# Minibinder substitutions against a PAAR domain-containing protein

The target is a PAAR domain-containing protein from Enterobacterales, and the sequence used may represent just one of its domains. The site spans helices near the N-terminus, several strands and the loops around them, and mixes hydrophobic, polar and charged side chains.

Target sequence: MKINSQQVEGLMQQYTNGLTPSVLASFKNPFSAEQRQIFNSHVEEMKDRSLVAIWRFATAGSLTRNGGKIEQASANDSFTLEDGSKVNRAMVGDYVVYPDGTRTRIISGSGSAATNGNGVSFALVGSQLDNGDVIISTPQDFALLCQLDNSPAMPANFLTPVAL

Starting 66-residue binder: MEEEVKENLLKDLAKLLIERIKSKDPEEIKEKKDEIRGISFLISSFAQKYGFKISSIDAYLSKFKK

Predicted structure:
């Protein structure tokens, strides 16, 4: 996804405003001197970078363009939403269920950019379904993949449909 | 060497993220919302910059579950 400069500024601020000096200091203490140097260098570099793209991870509760919903999501990690509910992250191969009871499978995702312990990739907002539908929302706003203007390209299998 | 140091840093950041998102208290999640997003952004940008695949957070944590 390509983002204009106004959208980039707002999103970068939104995703980095929690990295206060106090928070950054709180987890640098366990780092070795070498790790701290690498961490500090990365944080400094981010100040001068532009966000080019963001892909948020889909979960149970994600909706699709044509009215489908991810009801069961198979990843082991979960988020507690503000209403107290817990949602697991969705994976390629998980089902989307429609109001008429039919279902289809998620067929594209993060590819080798992010996989579980068995090499299965995660569903994203923008993932394609086998019937041509697409995931358009996610109830969580914590986990994501991103590209800055100096990031390497995503792998060739990123958002590429797979045969299931 | 240097790649191992970076990978361990990534794993340590991932542990922090998991600890935050596994909270059972929705008020704590709300209070830490910005921190959690920031940590996730650091993980994503760091892994992308250095060519690490963000292997599943589950894969990293399966080695450290108790």
């Amino acid at each position: 996804m390509k983002i204009n400069s106004q959208q980039v500024e707002g999103l970068m601020q939104q995703y980095t405003n929690g990295l206060t000096p106090s928070v950054l200091a709180s987890f640098k203490n366990p780092f070795s001197a070498e790790q701290r140097q690498i961490f500090n260098s990365h944080v400094e570099e981010m100040k001068d970078r532009s966000l080019v793209a963001i892909w948020r991870f889909a979960t149970a509760g994600s909706l699709t363009r044509n009215g489908g919903k991810i009801e069961q999501a198979s990843a082991n990690d979960s988020f507690t939403l503000e209403d107290g509910s817990k949602v697991n992250r969705a994976m390629v191969g998980d089902y989307v269920v429609y109001p008429d009871g039919t279902r289809t499978r998620i067929i594209s995702g993060s590819g080798s950019a992010a996989t579980n312990g068995n090499g299965v990739s995660f569903a994203l907002v923008g993932s394609q379904l086998d019937n041509g539908d697409v995931i358009i929302s996610t109830p969580q706003d914590f986990a994501l993949l991103c590209q800055l203007d100096n990031s390497p390209a995503m792998p060739a299998n990123f958002l590429t449909p797979v045969a299931l | 060497m240097e790649e191992e140091v970076k990978e361990n840093l990534l794993k340590d950041l991932a542990k922090l993220l998991i600890e935050r998102i596994k909270s059972k208290d929705p008020e704590e999640i709300k209070e830490k919302k910005d921190e959690i997003r920031g940590i996730s952004f650091l993980i994503s940008s760091f892994a992308q910059k250095y060519g690490f695949k963000i292997s599943s957070i589950d894969a990293y944590l399966s080695k450290f579950k108790k």

All structures and binding effects here were computed and would need experiments to confirm them. In each step a script made substitutions in the template, the best design up to that point, and the variant was compared with it.

## Step 1: R37K

R37K was predicted to be harmless, and the template stayed as it was. In the binder's second helix, arginine had rested against target Y15 and F142 and formed a salt bridge with target D141. Lysine, also long and positive, preserved these interactions and touched target Q14 as well.

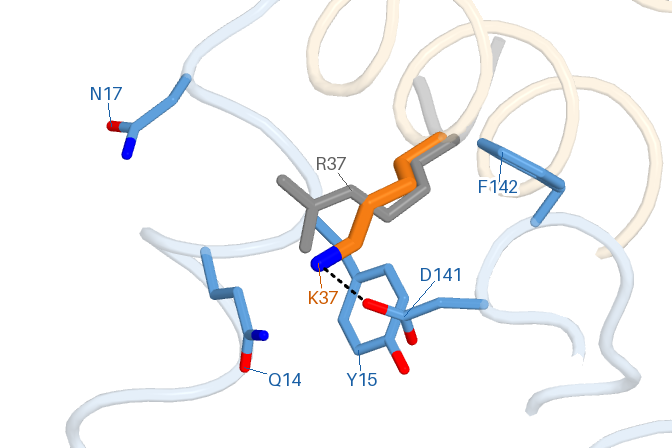
R37K near target Q14, Y15, D141 and F142, with the old side chain gray, the new one orange and target residues blue. Only one of the repeated predictions is pictured each time, with dashes for its possible hydrogen bonds; the text goes by what most predictions agree on, which may be fewer bonds.

## Step 2: V5T, S55L and A59E

With V5T, S55L and A59E, the design was a better predicted binder and became the template. In the first helix, threonine kept valine's contacts with target E34, Q35 and I38, adding a hydroxyl that may suit this partly polar patch. Binder L55, in a loop, and E59, in the third helix, only grazed the target, like their predecessors. These contacts did not explain the gain.

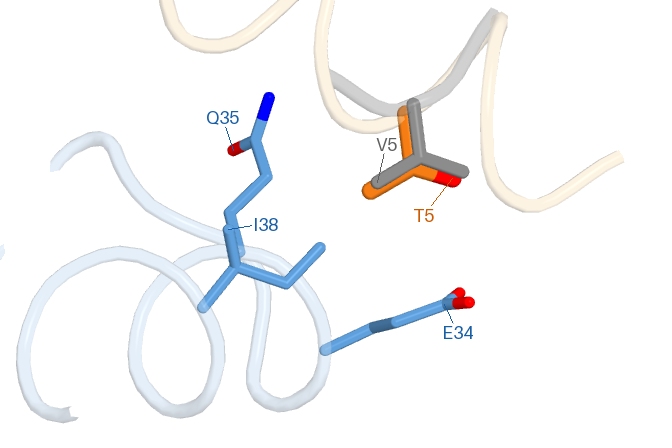
V5T beside target E34, Q35 and I38.

## Step 3: R37T and L42N

R37T with L42N was far less likely to bind, by the model, and was discarded. No reliable placement on the target emerged. Binder L42 had nestled among target L19, F39 and M46, a hydrophobic setting ill suited to asparagine. Threonine at 37 could not reproduce the salt bridge to target D141. Either change could have contributed.

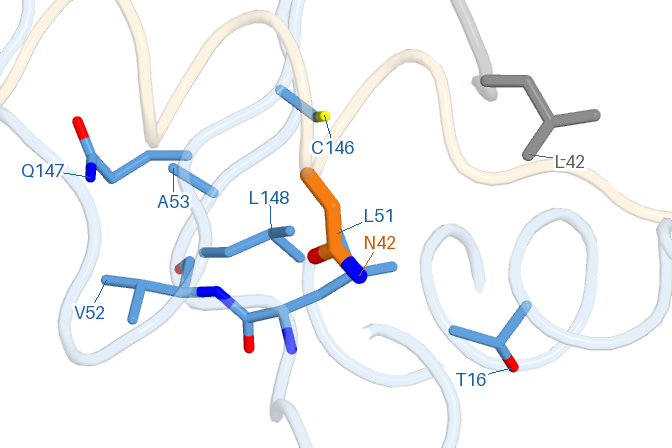
L42N, with the variant laid onto the earlier design's pose, near target T16, L51, C146 and L148.

## Step 4: E2Q and K22H

The variant carrying E2Q and K22H ranked about level with the template and was not kept. Before and after, binder position 2 only brushed target E34, and position 22 only brushed target S78. The charges at these peripheral first-helix positions seemed to matter little.

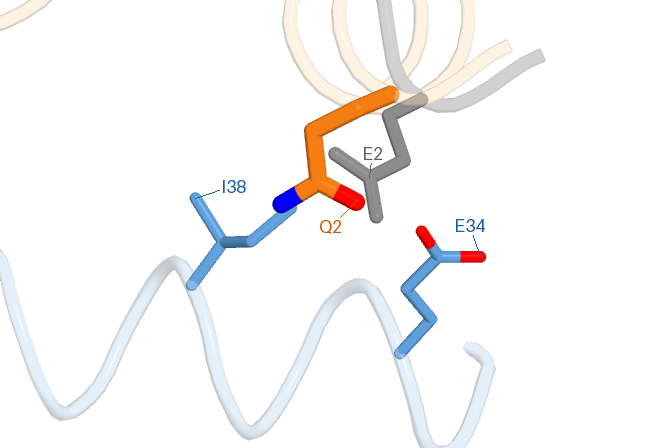
E2Q near target E34 and I38.

## Step 5: I29M, Q48K and L55A

The combination of I29M, Q48K and L55A underperformed in silico and was dropped. In the second helix, methionine kept isoleucine's contact with target F142 but lost target T80. Binder K48 retained the hydrogen bond to the target P152 backbone, exchanging contact with target S151 for Q147 and M154. Position 55 remained marginal, but its binder neighbours K53 and S56 lost packing, so a loosened loop may have shared the blame.

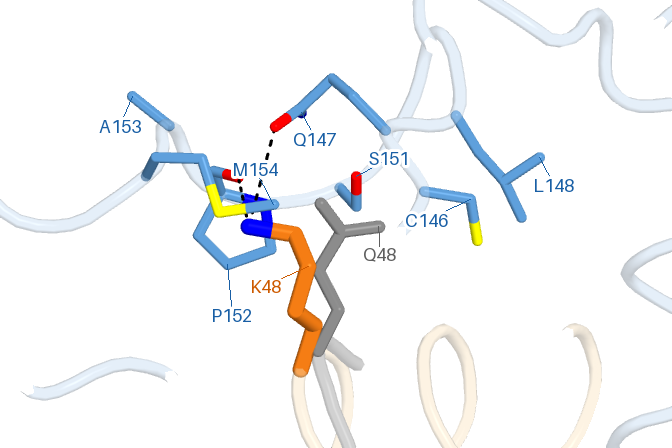
Q48K among target Q147, S151, P152 and M154.

## Step 6: L13M, R37E and F46M

Together, L13M, R37E and F46M were predicted to be harmless but were not carried forward. Binder M13 extended leucine's contact with target F27 to F31 and F39, while binder M46 stayed against target H42 but lost I38. Glutamate at 37 gave up target D141, instead forming a salt bridge with target R56 and a hydrogen bond with target Y15. Having partners of both charges nearby may explain why the reversal was tolerated.

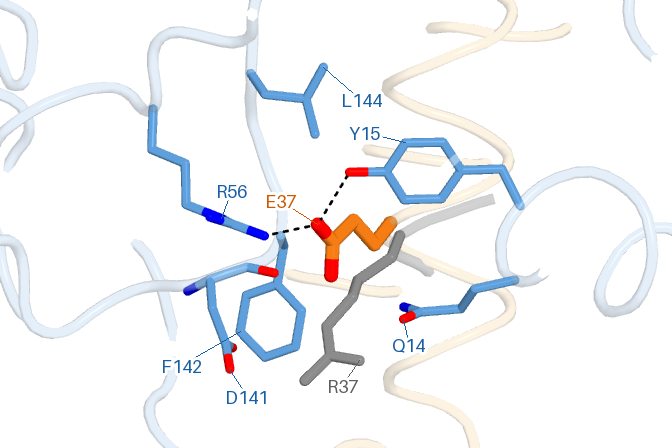
R37E near target Y15, R56, D141 and L144.

## Step 7: K22S, F41K and S44I

K22S, F41K and S44I produced a far poorer predicted binder, which was set aside. The model could not dock it with confidence. Binder F41 had sat among target M46, L51, C146 and L148, where burying a lysine would be costly. Binder S44 had fitted against target L144 and L145 and hydrogen-bonded to the C146 backbone, which isoleucine's side chain cannot do. Both were likelier causes than the peripheral K22S.

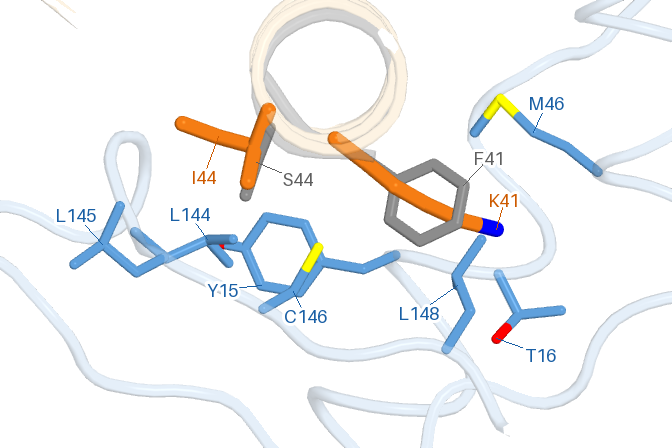
F41K and S44I near target M46, L144, L145, C146 and L148.

## Step 8: T5H and K6L

T5H and K6L left the ranking essentially unchanged, and the template stood. Histidine kept only target E34 from threonine's contacts, losing Q35 and I38, while leucine leaned on target I38 as lysine had. This end of the first helix appeared forgiving.

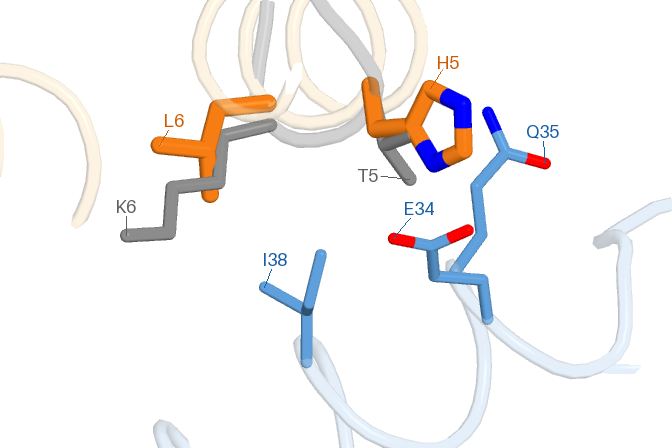
T5H and K6L beside target E34, Q35 and I38.

## Step 9: K49Y and K53Y

The design with K49Y and K53Y ranked lower and was not retained. Tyrosine at 49 lost the salt bridge to target E45 and made only glancing contacts. In the binder's loop, Y53 kept target S112 but lost T115, and binder I57 and D58 lost hydrogen bonds to target D77 and N76. Flexible, charged lysines may have suited these polar surfaces better than aromatic rings.

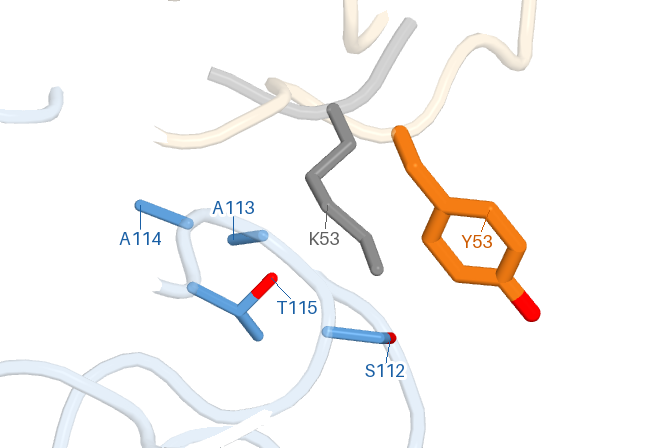
K53Y beside target S112, A113, A114 and T115.

## Step 10: E2D

E2D made no appreciable difference in silico and was not adopted. Glutamate had hardly contacted target E34, and aspartate placed its negative charge close to that residue. Any repulsion was apparently cheap at the binder's tip.

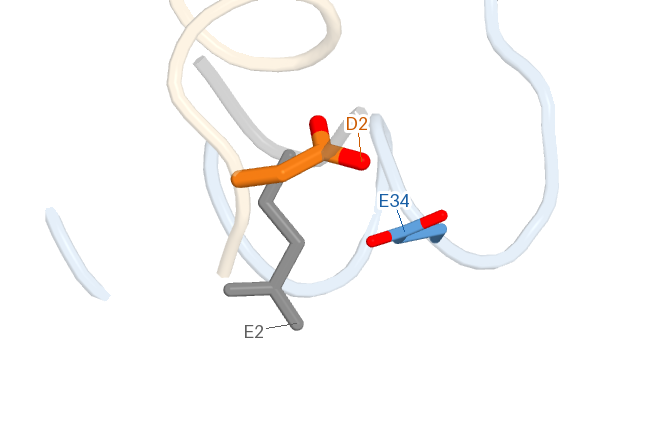
E2D next to target E34.

## Step 11: F46N, Q48T and I57K

F46N, Q48T and I57K were predicted to be very harmful and were discarded. The variant had no dependable bound arrangement. Asparagine removed the ring that had lain against target I38 and H42, threonine probably lacked the reach for glutamine's bond to the target P152 backbone, and lysine replaced an isoleucine resting on target D77. Their separate effects were unresolved.

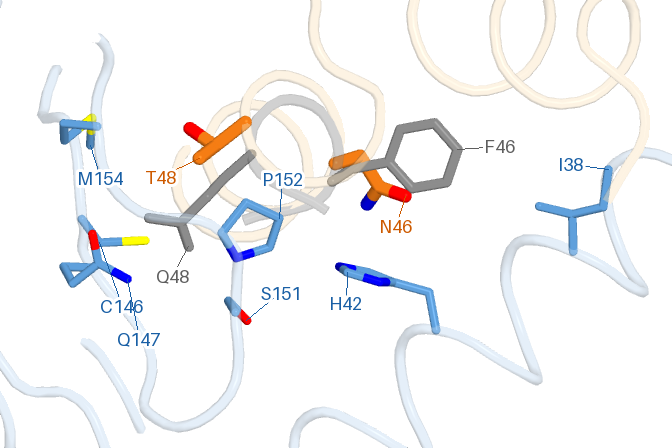
Q48T and F46N, with the variant laid onto the earlier design's pose, near target I38, H42, S151 and P152.

## Step 12: T5V, I21A and I54N

T5V, I21A and I54N made the design less likely to bind, by the model, so the template remained. Valine touched the same target residues as threonine. Alanine at 21 lost target F142, although it kept F79 and gained a backbone hydrogen bond with target T80. Binder I54 had packed against target A114 and paired, backbone to backbone, with A113 and T115. Asparagine lost all of this, perhaps because a β-branched side chain better supports a strand-like shape.

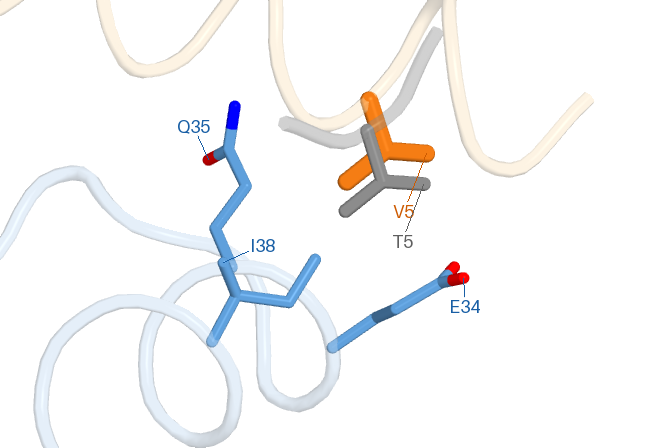
T5V beside target E34, Q35 and I38.

## Step 13: L16G

The L16G variant outperformed the template in silico and replaced it. Leucine had packed against target F27, which glycine scarcely reached. However, binder R20 gained a hydrogen bond to target S26, and binder I39 and F41 gained contacts with target V23 and L144, while a few interactions elsewhere lapsed. Glycine usually destabilizes helices, but removing bulk here may have let the first helix settle more favorably.

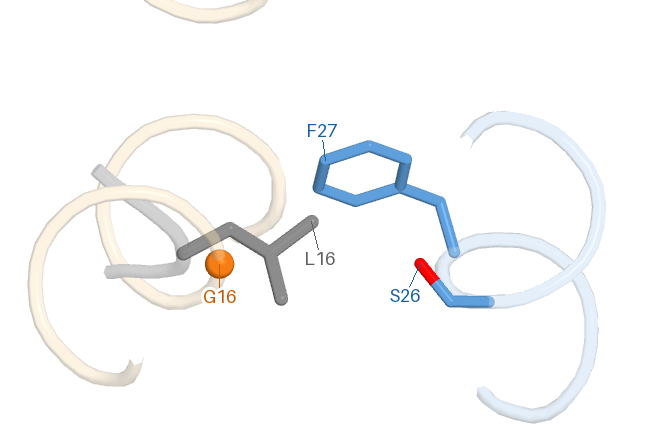
L16G near target S26 and F27.

## Step 14: D34S and I57F

D34S with I57F ranked higher, and both were carried forward. Binder position 34 stayed at the fringe of target N17 and G18. In the third helix, F57 kept isoleucine's packing and backbone hydrogen bond with target D77 and also reached target F79. Binder I21 gained contacts with target F79, T80 and F142. A shared hydrophobic cluster was a plausible explanation, though I57F was not tested alone.

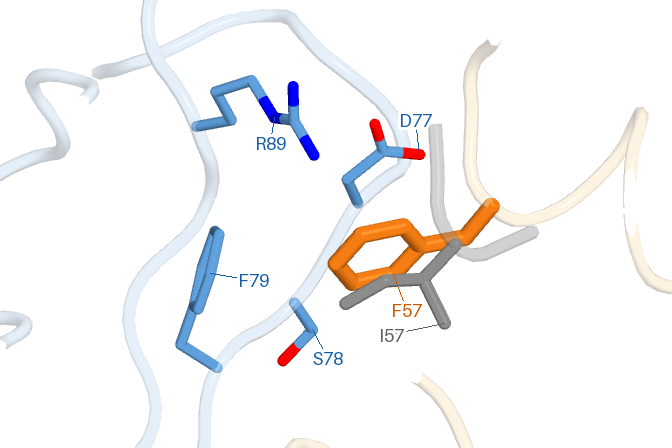
I57F near target D77, S78, F79 and R89.

## Step 15: S34D, F57I and E59A

S34D, F57I and E59A, all returns to starting residues, gave a poorer predicted binder that was not kept. Position 34 again hardly engaged the target. Isoleucine at 57 lost target F79, and alanine lost the packing and hydrogen bond that binder E59 had by then formed with the target G117 backbone. Both losses may have loosened the third helix.

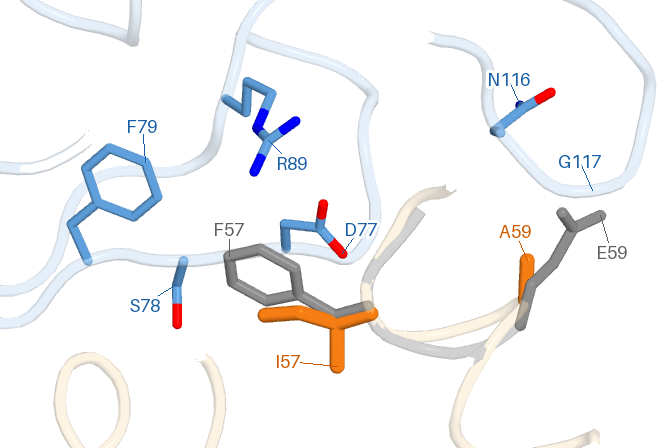
F57I and E59A near target D77, F79, N116 and G117.

## Step 16: R37Q, Q48N and I54V

The set R37Q, Q48N and I54V underperformed in silico and was dropped. Glutamine at 37 replaced the salt bridge to target D141 with neutral hydrogen bonds. The shorter N48 still bonded to the target P152 backbone but lost Q147 and M154. Valine at 54 preserved the backbone pairing and added contact with target L145, making the other changes likelier sources of the decline.

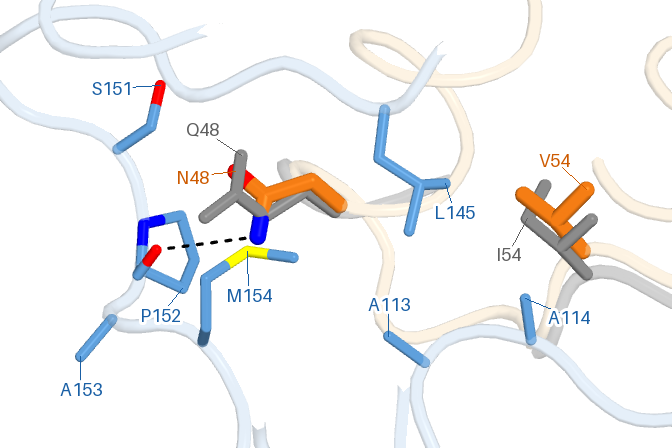
Q48N and I54V near target A114, L145, P152 and M154.

## Step 17: N8Q, S44I and F57R

With N8Q, S44I and F57R, the design ranked far lower and was discarded. Position 8 barely met target Q35 in either form. Isoleucine at 44 kept target L145 but lost L144 and the hydrogen bond to the C146 backbone. Arginine at 57 still touched target F79 but brought positive charge close to target R89, and binder I21 lost its contacts with target F79, T80 and F142. Both variants containing S44I fared very poorly, though each carried other suspect changes.

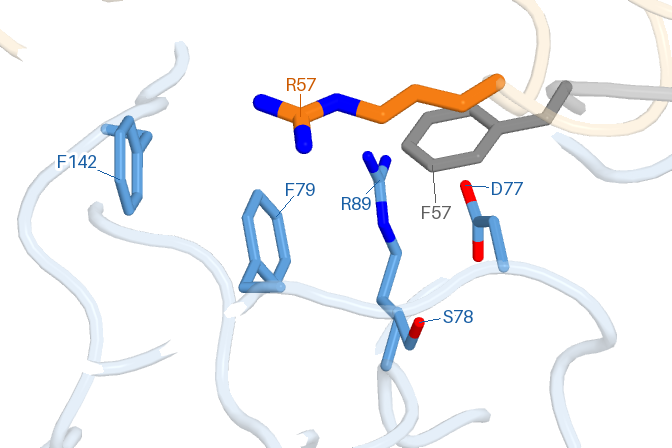
F57R near target D77, F79, R89 and F142.

## Step 18: K15H and F57V

K15H with F57V was predicted to be harmful, and the template was retained. Neither residue at binder position 15 made a lasting target contact. Valine at 57 held on to target D77 but lost F79, as isoleucine had, again suggesting that the ring's reach was useful.

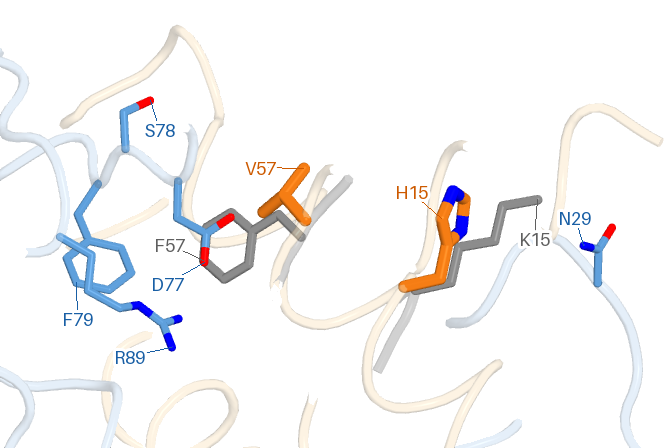
F57V and K15H, with target N29, D77, F79 and R89.

## The resulting design

The best design came from step 14 and carried V5T, L16G, D34S, S55L, I57F and A59E. It was a far better predicted binder than the starting design, with a confidently modelled interface.

Final binder sequence: MEEETKENLLKDLAKGLIERIKSKDPEEIKEKKSEIRGISFLISSFAQKYGFKILSFDEYLSKFKK

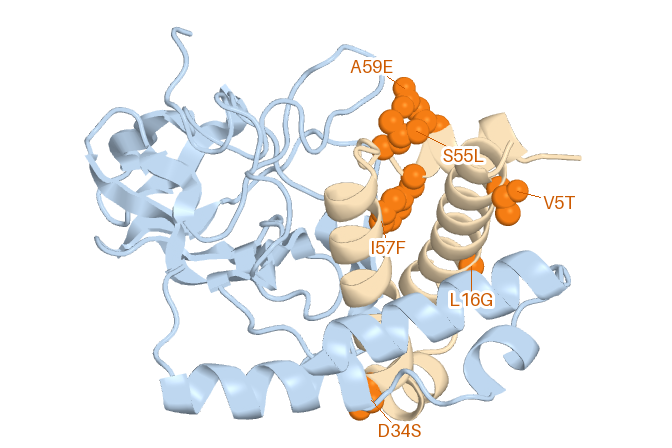
The whole final complex, with the target pale blue, the binder pale orange and side chains that differ from the start as orange spheres.

## What the predictions favor

The predictions favored a hydrophobic centre on the binder's second helix, with F41 among target Y15, M46, L51 and L144, and L42 against target L19 and F39. Beside it, they favored a small hydrogen-bonding serine at 44, a sizeable nonpolar residue at 46, glutamine at 48 reaching target Q147 and P152, and lysine at 49 facing target E45. Binder position 37 accepted long side chains of either charge.

Around that centre, binder L9 and L13 covered target F27, F31 and F39, while glycine was preferred to leucine at 16. Binder I21 and F57 shared target F79, and a β-branched hydrophobic residue at 54 preserved backbone pairing with target A113 and T115. Binder positions 2, 5, 6 and 22 appeared comparatively tolerant.

The substitutions to avoid, judging mostly from combined changes, were charged or polar residues at binder positions 41 and 42, isoleucine at 44, asparagine at 46 or 54, shorter side chains at 48, tyrosines at 49 and 53, and smaller or positively charged residues at 57.